# Mutating a nanobody against a death domain-containing protein

The nanobody covered a surface of helices and neighbouring loops on a death domain-containing protein from *Muraenolepis orangiensis*, where polar, charged and hydrophobic side chains lay close together. All structures and binding effects described here came from computation rather than measurement.

Target sequence: MPNKFNVRRGQDLSEIQLLQVAETLGQEWEQAAIYLKLSITDLDNIKAERQASVSMQKLKMLVLWKKQRPPGEATAQHLLSSLEDLKDLSCEARQILEEMMKE

Starting nanobody: QVQLQESGGGLVQAGGSLRLSCAASGSISSFLFMGWYRQAPGKEREQVAGIYKDGVLNYADSVKGRFTISRDNDTVYLQMNSLKPEDTAVYYCAAVEPRRRRGSPLIYYWGQGTQVTVSS

Co-folded model of the target and the binder:
């Protein structure tokens, strides 16, 4: 049972929490970036960094998403809501975000 | 084989208006994004305006209040009002389709570009 009045439970995700989420993302991470409203050029820039691992690219994607949000609008709820229609989102990513929402 | 075709570019005096159109000439099953980018000489290509799958509109700060993006099926429009010389650029239509299967990359489409020149 969704409850709109409880949407503001969490604080903005810290970079450590974003790393934890990034580690759960799989091959869907580029599609997730578009759901998160990153631009094609944002993705190109992240991927062009040749020395960055795929894990670091996922983290950079989430950090950029957070930087583009107004304060208070980069919470676990906001991230999960943005990805709700992405059917390929890993079960682990969905679960860790749900756990973070209960903090 | 989707191709994006822009139209509506040209020369206009500052303060004037132009309307860009972008039509897809193939079948796109769905879009994650459709919108407009621009590139002025010596500058990086930047997103000007876009429509995401969920209907959210996005605009570059430099065009907010002056440009309006809209979509009708597989055609996207950019109404550009109160044009400034700084808006001079090649404007590109872009679209992103979701992955066709697990492990495949996103599919990106770019138009050939249309020149917009705003004279002082």
């Amino acid at each position: 049972m969704p409850n709109k009045f409880n949407v503001r439970r969490g604080q903005d995700l810290s970079e450590i929490q974003l790393l934890q989420v990034a580690e759960t993302l799989g091959q869907e991470w580029e599609q997730a970036a578009i759901y998160l409203k990153l631009s094609i050029t944002d993705l190109d820039n992240i991927k062009a960094e040749r020395q960055a691992s795929v894990s670091m690219q996922k983290l950079k994607m989430l950090v950029l998403w957070k930087k583009q949000r107004p304060p208070g609008e980069a919470t676990a709820q906001h991230l999960l809501s943005s990805l709700e229609d992405l059917k390929d989102l890993s079960c682990e990513a969905r679960q860790i975000l749900e756990e973070m929402m209960k903090e | 084989q989707v191709q994006l075709q822009e139209s509506g570019g040209g020369l206009v005096q500052a303060g004037g208006s132009l309307r860009l159109s972008c039509a897809a000439s193939g079948s796109i099953s769905s879009f994650l994004f459709m919108g407009w980018y621009r590139q002025a000489p010596g500058k990086e290509r930047e997103q000007v305006a876009g429509i995401y799958k969920d209907g959210v509109l996005n605009y570059a700060d430099s065009v907010k209040g002056r440009f309006t993006i809209s979509r009708d099926n597989d055609t996207v429009y950019l109404q550009m009002n109160s044009l400034k010389p700084e808006d001079t650029a090649v404007y590109y239509c872009a679209a992103v389709e979701p992955r066709r299967r697990r492990g495949s990359p996103l599919i990106y489409y770019w138009g050939q570009g249309t020149q917009v020149t705003v004279s002082s």

The covered surface included the target's helical residues E30, Q31, I34, Y35, I40 and D44, and its loop residues Q27, K37, L38 and S39. Numbering ran sequentially along each chain, without an antibody scheme. Each variant was built on the running best, initially the starting nanobody, and compared with it.

## L to I at position 32, Y to W at 52, A to G at 94

In the binder, L32 (CDR1) lay against target Q31, I34 and Y35, and A94 (CDR3) grazed target I40. Binder Y52 (CDR2) rested on target I34 and K37, hydrogen-bonding to the latter's backbone. Following these mutations, predicted binding was far worse. No reliable pose emerged, and no single mutation could be blamed.

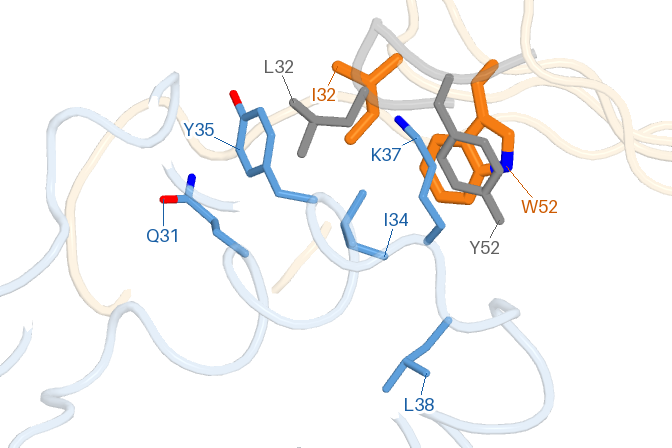
Y to W at 52 and L to I at 32 near target Q31, I34, Y35 and K37, with old side chains gray, new ones orange and target residues blue. These views use one predicted model apiece and draw its polar contacts as dashes; a bond that most other predictions lack is treated as absent in the text.

## Y to R at position 52

This mutation alone replaced the tyrosine lying on target I34 and K37. Predicted affinity was severely compromised. The complex could not be modelled with confidence, perhaps because arginine removed the aromatic ring and brought positive charge near the target's lysine.

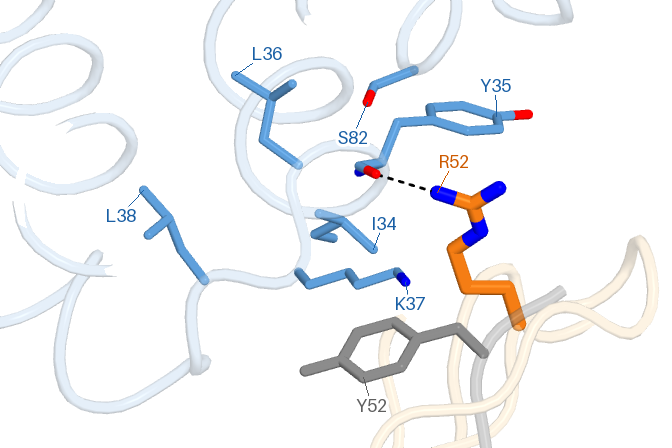
Y to R at 52 near target I34, K37 and L38.

## L to V at position 32, A to S at 94, Y to H at 108

Binder L32 touched target Q31, I34 and Y35, while in CDR3, A94 skimmed target I40 and Y108 leaned on it. The variant was a far weaker predicted binder. Its placement was uncertain, possibly reflecting reduced hydrophobic cover.

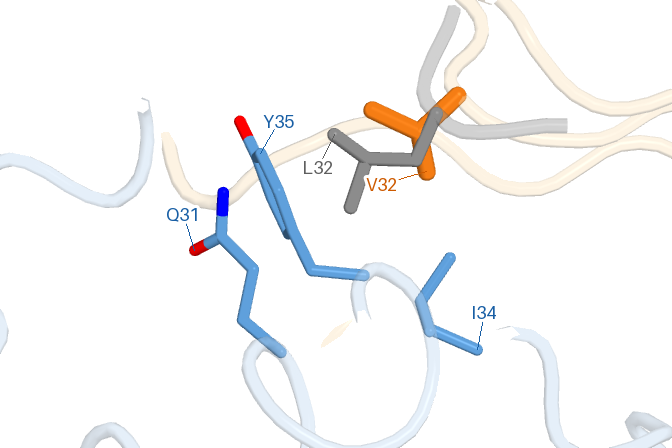
L to V at 32 near target Q31, I34 and Y35.

## L to A at position 32, G to M at 103, Y to N at 108

Besides L32 and Y108, which met target I34 and I40 respectively, this variant changed CDR3's G103, at the fringe of target Q27. It showed much poorer predicted binding. No dependable pose was found; shortening two packing side chains may have contributed.

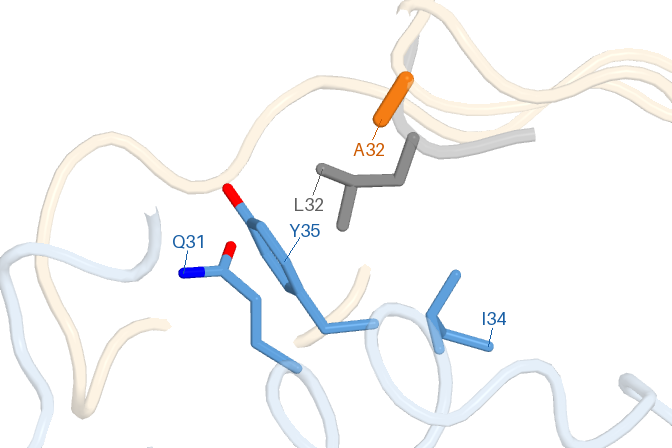
L to A at 32, overlaid on the earlier pose, near target Q31, I34 and Y35.

## V to W at position 56, L to N at 106, Y to F at 108

Binder V56 (CDR2) touched target K37, L106 (CDR3) touched target E30 and Q31, and Y108 touched target I40. Predicted affinity worsened sharply. Without a credible pose, the effects of added bulk, added polarity and a lost hydroxyl could not be separated.

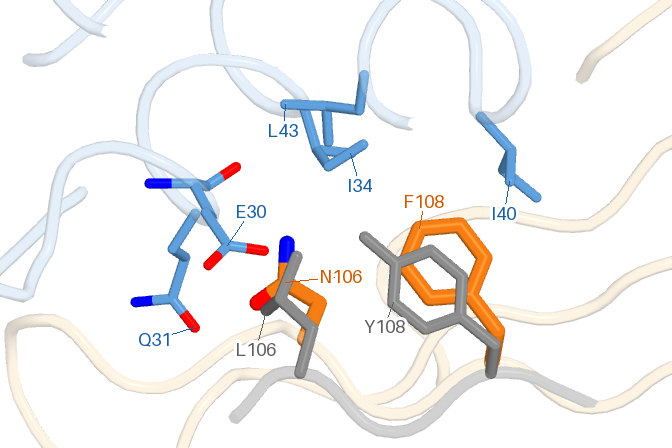
L to N at 106 and Y to F at 108, overlaid on the earlier pose, near target E30, Q31 and I40.

## P to G at position 105

Binder P105, in CDR3, had no persistent contact with the target. Following the mutation, the target was predicted to be bound better, and this variant became the running best.

The backbone of G105 hydrogen-bonded to target Q31. Binder P98, S104 and L106 gained packing against target Q31, Q27 and I34, respectively, although binder R99 lost its hydrogen bond to the target's Q27 backbone and its salt bridge with target D88. Glycine has the backbone NH that proline lacks and far more freedom, which probably let the loop settle against the helix.

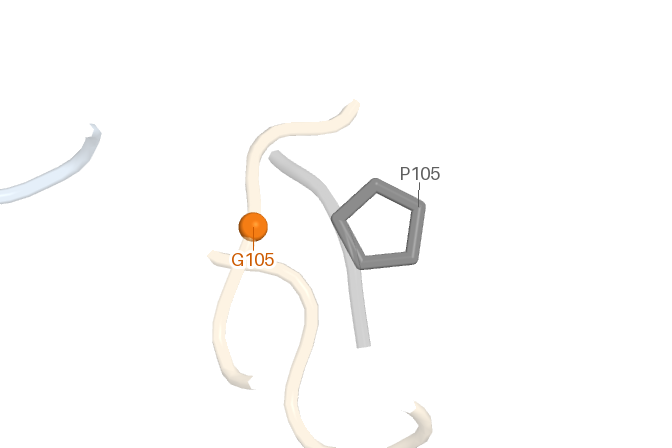
P to G at 105, with no target residue near enough to be drawn.

## Y to Q at position 108

The ring of binder Y108 rested on target I40. Predicted affinity was heavily compromised. No trustworthy pose remained, suggesting that in this version of the loop glutamine could not substitute for the ring.

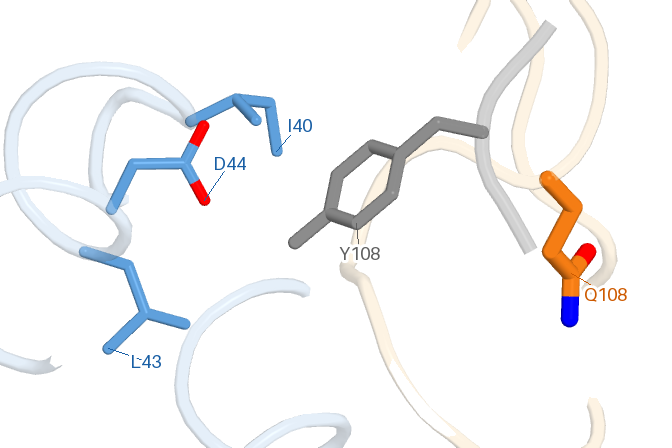
Y to Q at 108 near target I40, L43 and D44.

## L to I at position 32, Y to Q at 52, Y to R at 108

Binder L32 now touched target I34 and Y35, Y52 touched target I34 and K37, and Y108 touched target I40. This variant was a much weaker predicted binder than the running best. Its pose was unresolved, plausibly because both aromatic contacts were removed together.

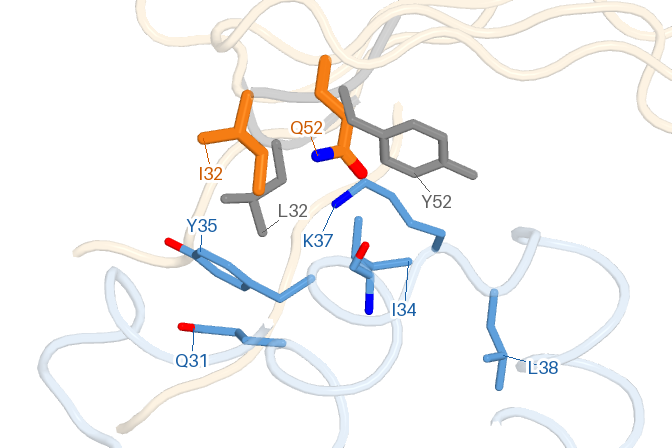
Y to Q at 52 and L to I at 32, overlaid on the earlier pose, near target I34, Y35 and K37.

## G to E at position 105

Binder G105 hydrogen-bonded through its backbone to target Q31. The variant showed poorer predicted binding. Glutamate made only glancing contact with Q31, and the bond was gone. Since glutamate also has a backbone NH, glycine's advantage probably lay in its smallness or flexibility.

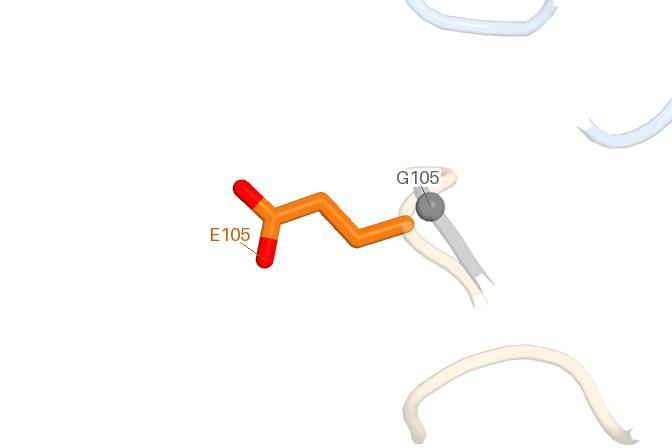
G to E at 105, with no target residue within drawing range.

## S to G at position 104, L to V at 106, Y to Q at 108

In CDR3, S104 touched target Q27, L106 touched target E30, Q31 and I34, and Y108 touched target I40. Predicted affinity improved, and all three mutations were carried forward.

G104 only brushed target Q27 and Q31, and V106 kept target E30 and Q31 but released I34. Q108 still lay on target I40 and added a hydrogen bond to target D44. Because the same glutamine had been damaging alone, the smaller neighbours may have let it reach the aspartate. The gain belonged to the combination.

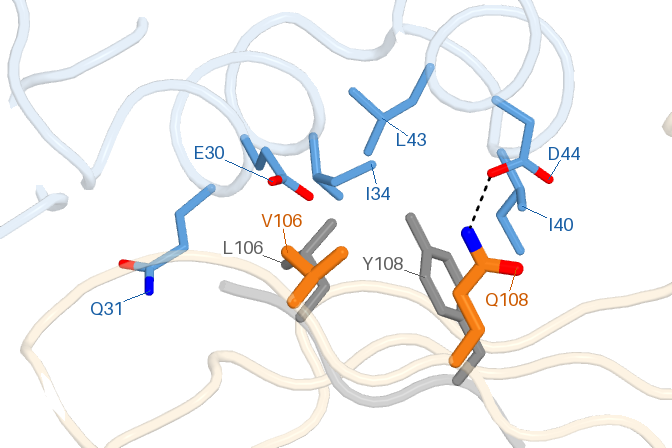
L to V at 106 and Y to Q at 108 near target E30, Q31, I40 and D44.

## L to G at position 32, Y to H at 52, G to T at 103

Binder L32 covered target Q31, I34 and Y35, and G103 grazed target Q27. Binder Y52 lay on target I34 and K37, now bonding to the backbones of both K37 and L38. Following these mutations, predicted binding was far worse. No convincing pose formed, perhaps because both side chains over target I34 had shrunk.

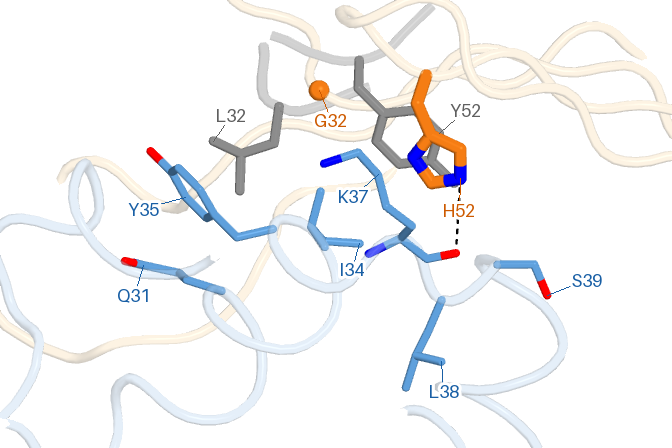
Y to H at 52 and L to G at 32 near target I34, Y35, K37 and L38.

## D to R at position 54, G to R at 103, G to A at 105

Binder D54 (CDR2) formed a salt bridge with target K37, G103 skimmed target Q27, and G105 bonded to target Q31. Predicted affinity was greatly compromised. The nanobody took a different pose, with R54 lacking a lasting contact and R103 and A105 grazing target E92 and Q20, respectively. Charge reversal opposite the lysine and a stiffer CDR3 were both plausible causes.

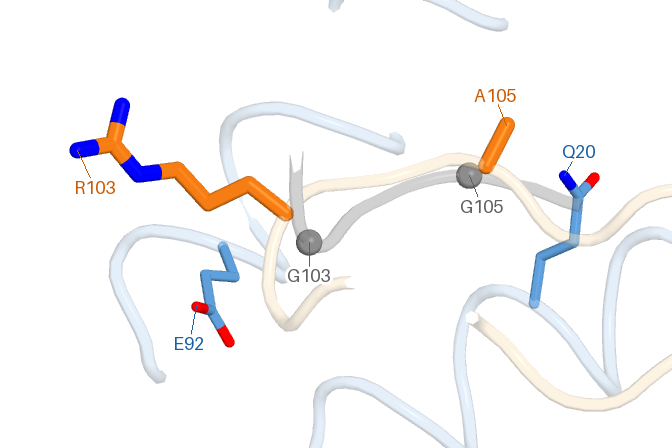
G to A at 105 and G to R at 103 near target Q20 and E92, with the old binder overlaid on the new pose.

## K to I at position 53, P to A at 98, Q to E at 108

Binder K53 (CDR2) brushed target Y35, P98 (CDR3) touched target Q31, and Q108 engaged target I40 and D44. The variant was a weaker predicted binder. The pose changed, putting I53 on target M56, A98 marginally against target E23, and E108 on target I16. Repulsion from target D44 may have helped displace it.

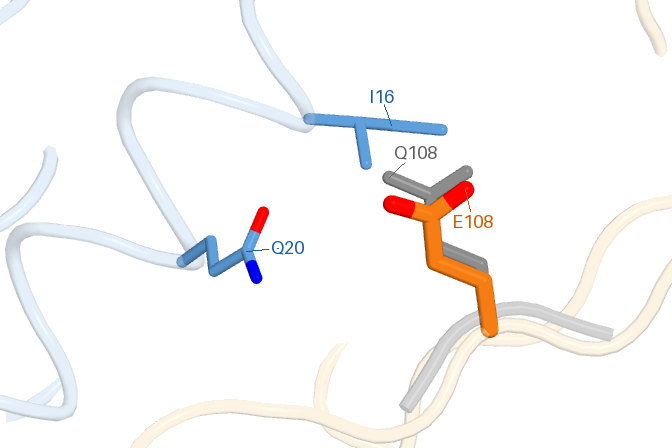
Q to E at 108 near target I16 and Q20, with the old binder overlaid on the new pose.

## F to I at position 33

Binder F33, in CDR1, rested on target I40. The variant showed poorer predicted binding. Isoleucine touched both target I34 and I40, but the binder's framework Q47 lost contact with target S39. The flat ring may have seated the nanobody better than a branched chain.

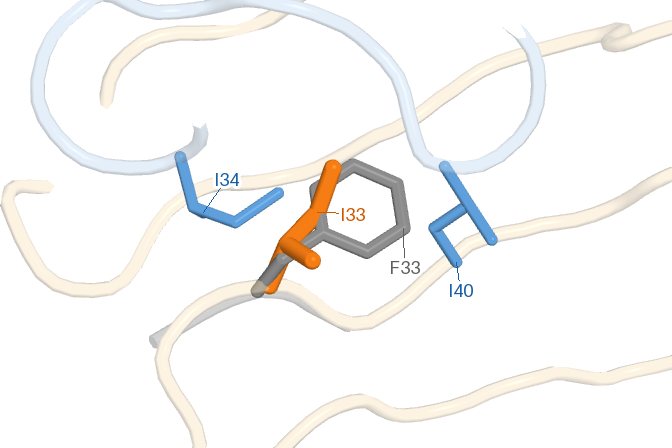
F to I at 33 near target I34 and I40.

## L to W at position 32, G to R at 104, V to L at 106

Binder L32 met target Q31, I34 and Y35, G104 skimmed target Q27 and Q31, and V106 met target E30 and Q31. Predicted affinity worsened greatly. No pose was well supported; three larger side chains may have crowded the helix.

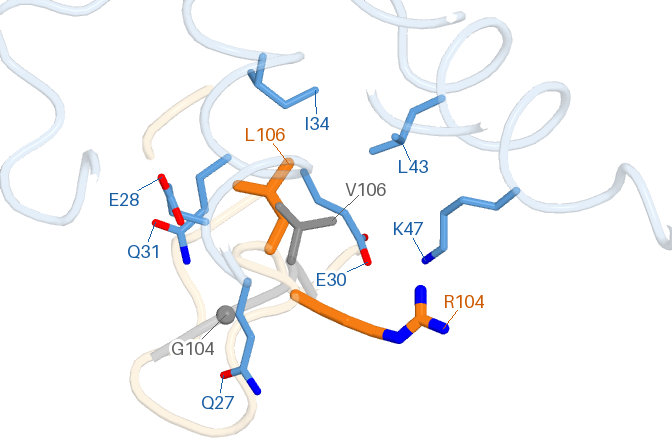
V to L at 106 and G to R at 104, overlaid on the earlier pose, near target Q27, E30 and Q31.

## M to I at position 34, V to S at 56, E to S at 97

Binder V56 touched target K37, whereas M34 (CDR1) and E97 (CDR3) had no stable target contacts. Following these mutations, predicted binding was better, and all three entered the running best. S56 only grazed target K37, and binder I34 and S97 still made no lasting contact, so the contacts did not explain the gain.

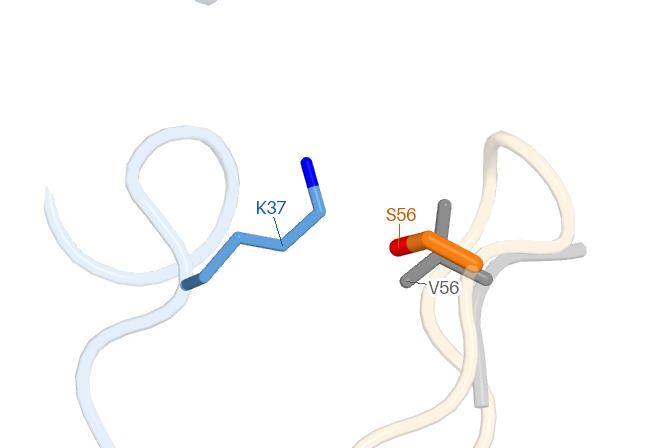
V to S at 56 beside target K37.

## Y to V at position 52

Binder Y52 covered target I34 and K37 and bonded to the target backbone at K37 and L38. Predicted affinity was severely compromised. Valine scarcely reached I34 and K37 and made neither bond, although binder V96 gained contact with target I34. Hydrophobicity alone seemed insufficient without tyrosine's reach and hydroxyl.

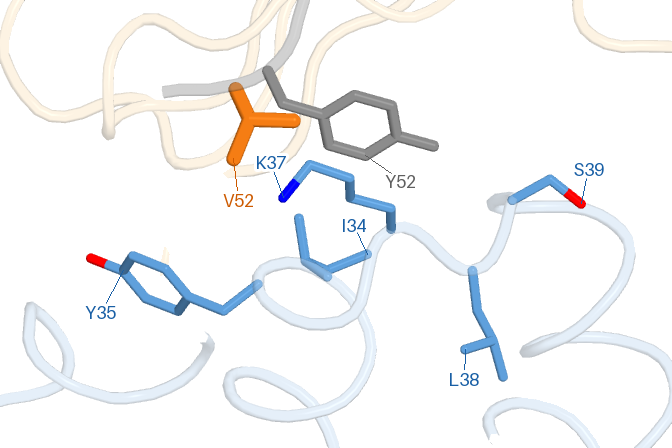
Y to V at 52 near target I34, K37 and L38.

## G to S at position 104, V to I at 106, Q to E at 108

Binder G104 skimmed target Q27 and Q31, V106 touched target E30 and Q31, and Q108 engaged target I40 and D44. The variant was a weaker predicted binder. S104 settled against target Q27 and I106 additionally reached target L43. E108 stayed on target I40 but traded the hydrogen bond for a like charge beside target D44, which probably outweighed the added packing.

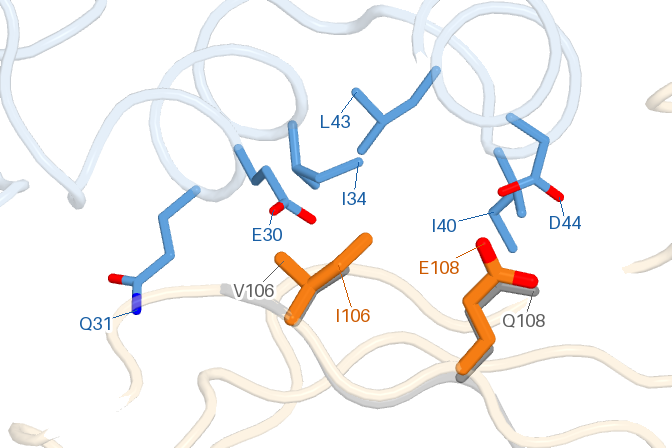
V to I at 106 and Q to E at 108 near target E30, I40, L43 and D44.

## The resulting design

The overall best carried M to I at position 34, V to S at 56, E to S at 97, S to G at 104, P to G at 105, L to V at 106 and Y to Q at 108. Its interface was modelled confidently, and its predicted binding was far better than the starting nanobody's.

Final nanobody: QVQLQESGGGLVQAGGSLRLSCAASGSISSFLFIGWYRQAPGKEREQVAGIYKDGSLNYADSVKGRFTISRDNDTVYLQMNSLKPEDTAVYYCAAVSPRRRRGGGVIQYWGQGTQVTVSS

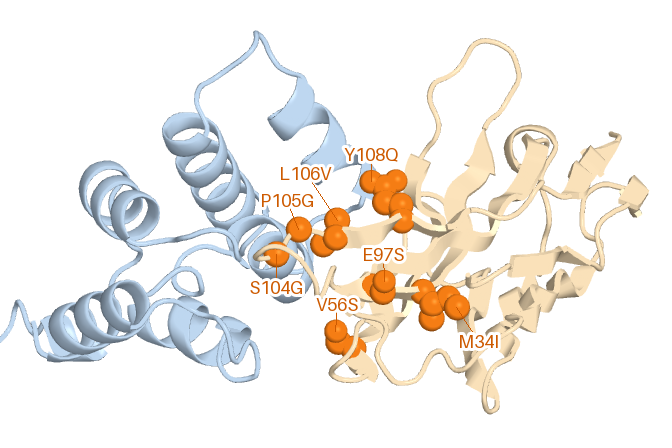
The final complex, with the target pale blue, the binder pale orange and side chains differing from the start as orange spheres.

## What the predictions favored on this target

Around target I34 and K37, the predictions favored tyrosine at binder position 52, which combined packing with hydrogen bonds to the target backbone. An acid at binder position 54 complemented the lysine. Every variant replacing binder L32 fared far worse, although that position was never changed alone.

Target I40 was enclosed by binder F33, V96, Q108 and the framework's Y37 and W110, with phenylalanine preferred to isoleucine at 33. Target Q31 took hydrogen bonds from the binder backbone at R99 and G105. Here the predictions favored glycine at 105 and, as a set, glycine at 104, valine at 106 and glutamine at 108, whose neutral amide suited target D44.

They argued against replacing binder Y52, placing proline or glutamate at 105, and introducing glutamine at 108 without its accompanying mutations. Less certainly, because these mutations came in combinations, they disfavored bulk at binder positions 103 and 104, positive charge facing target K37 and negative charge facing target D44.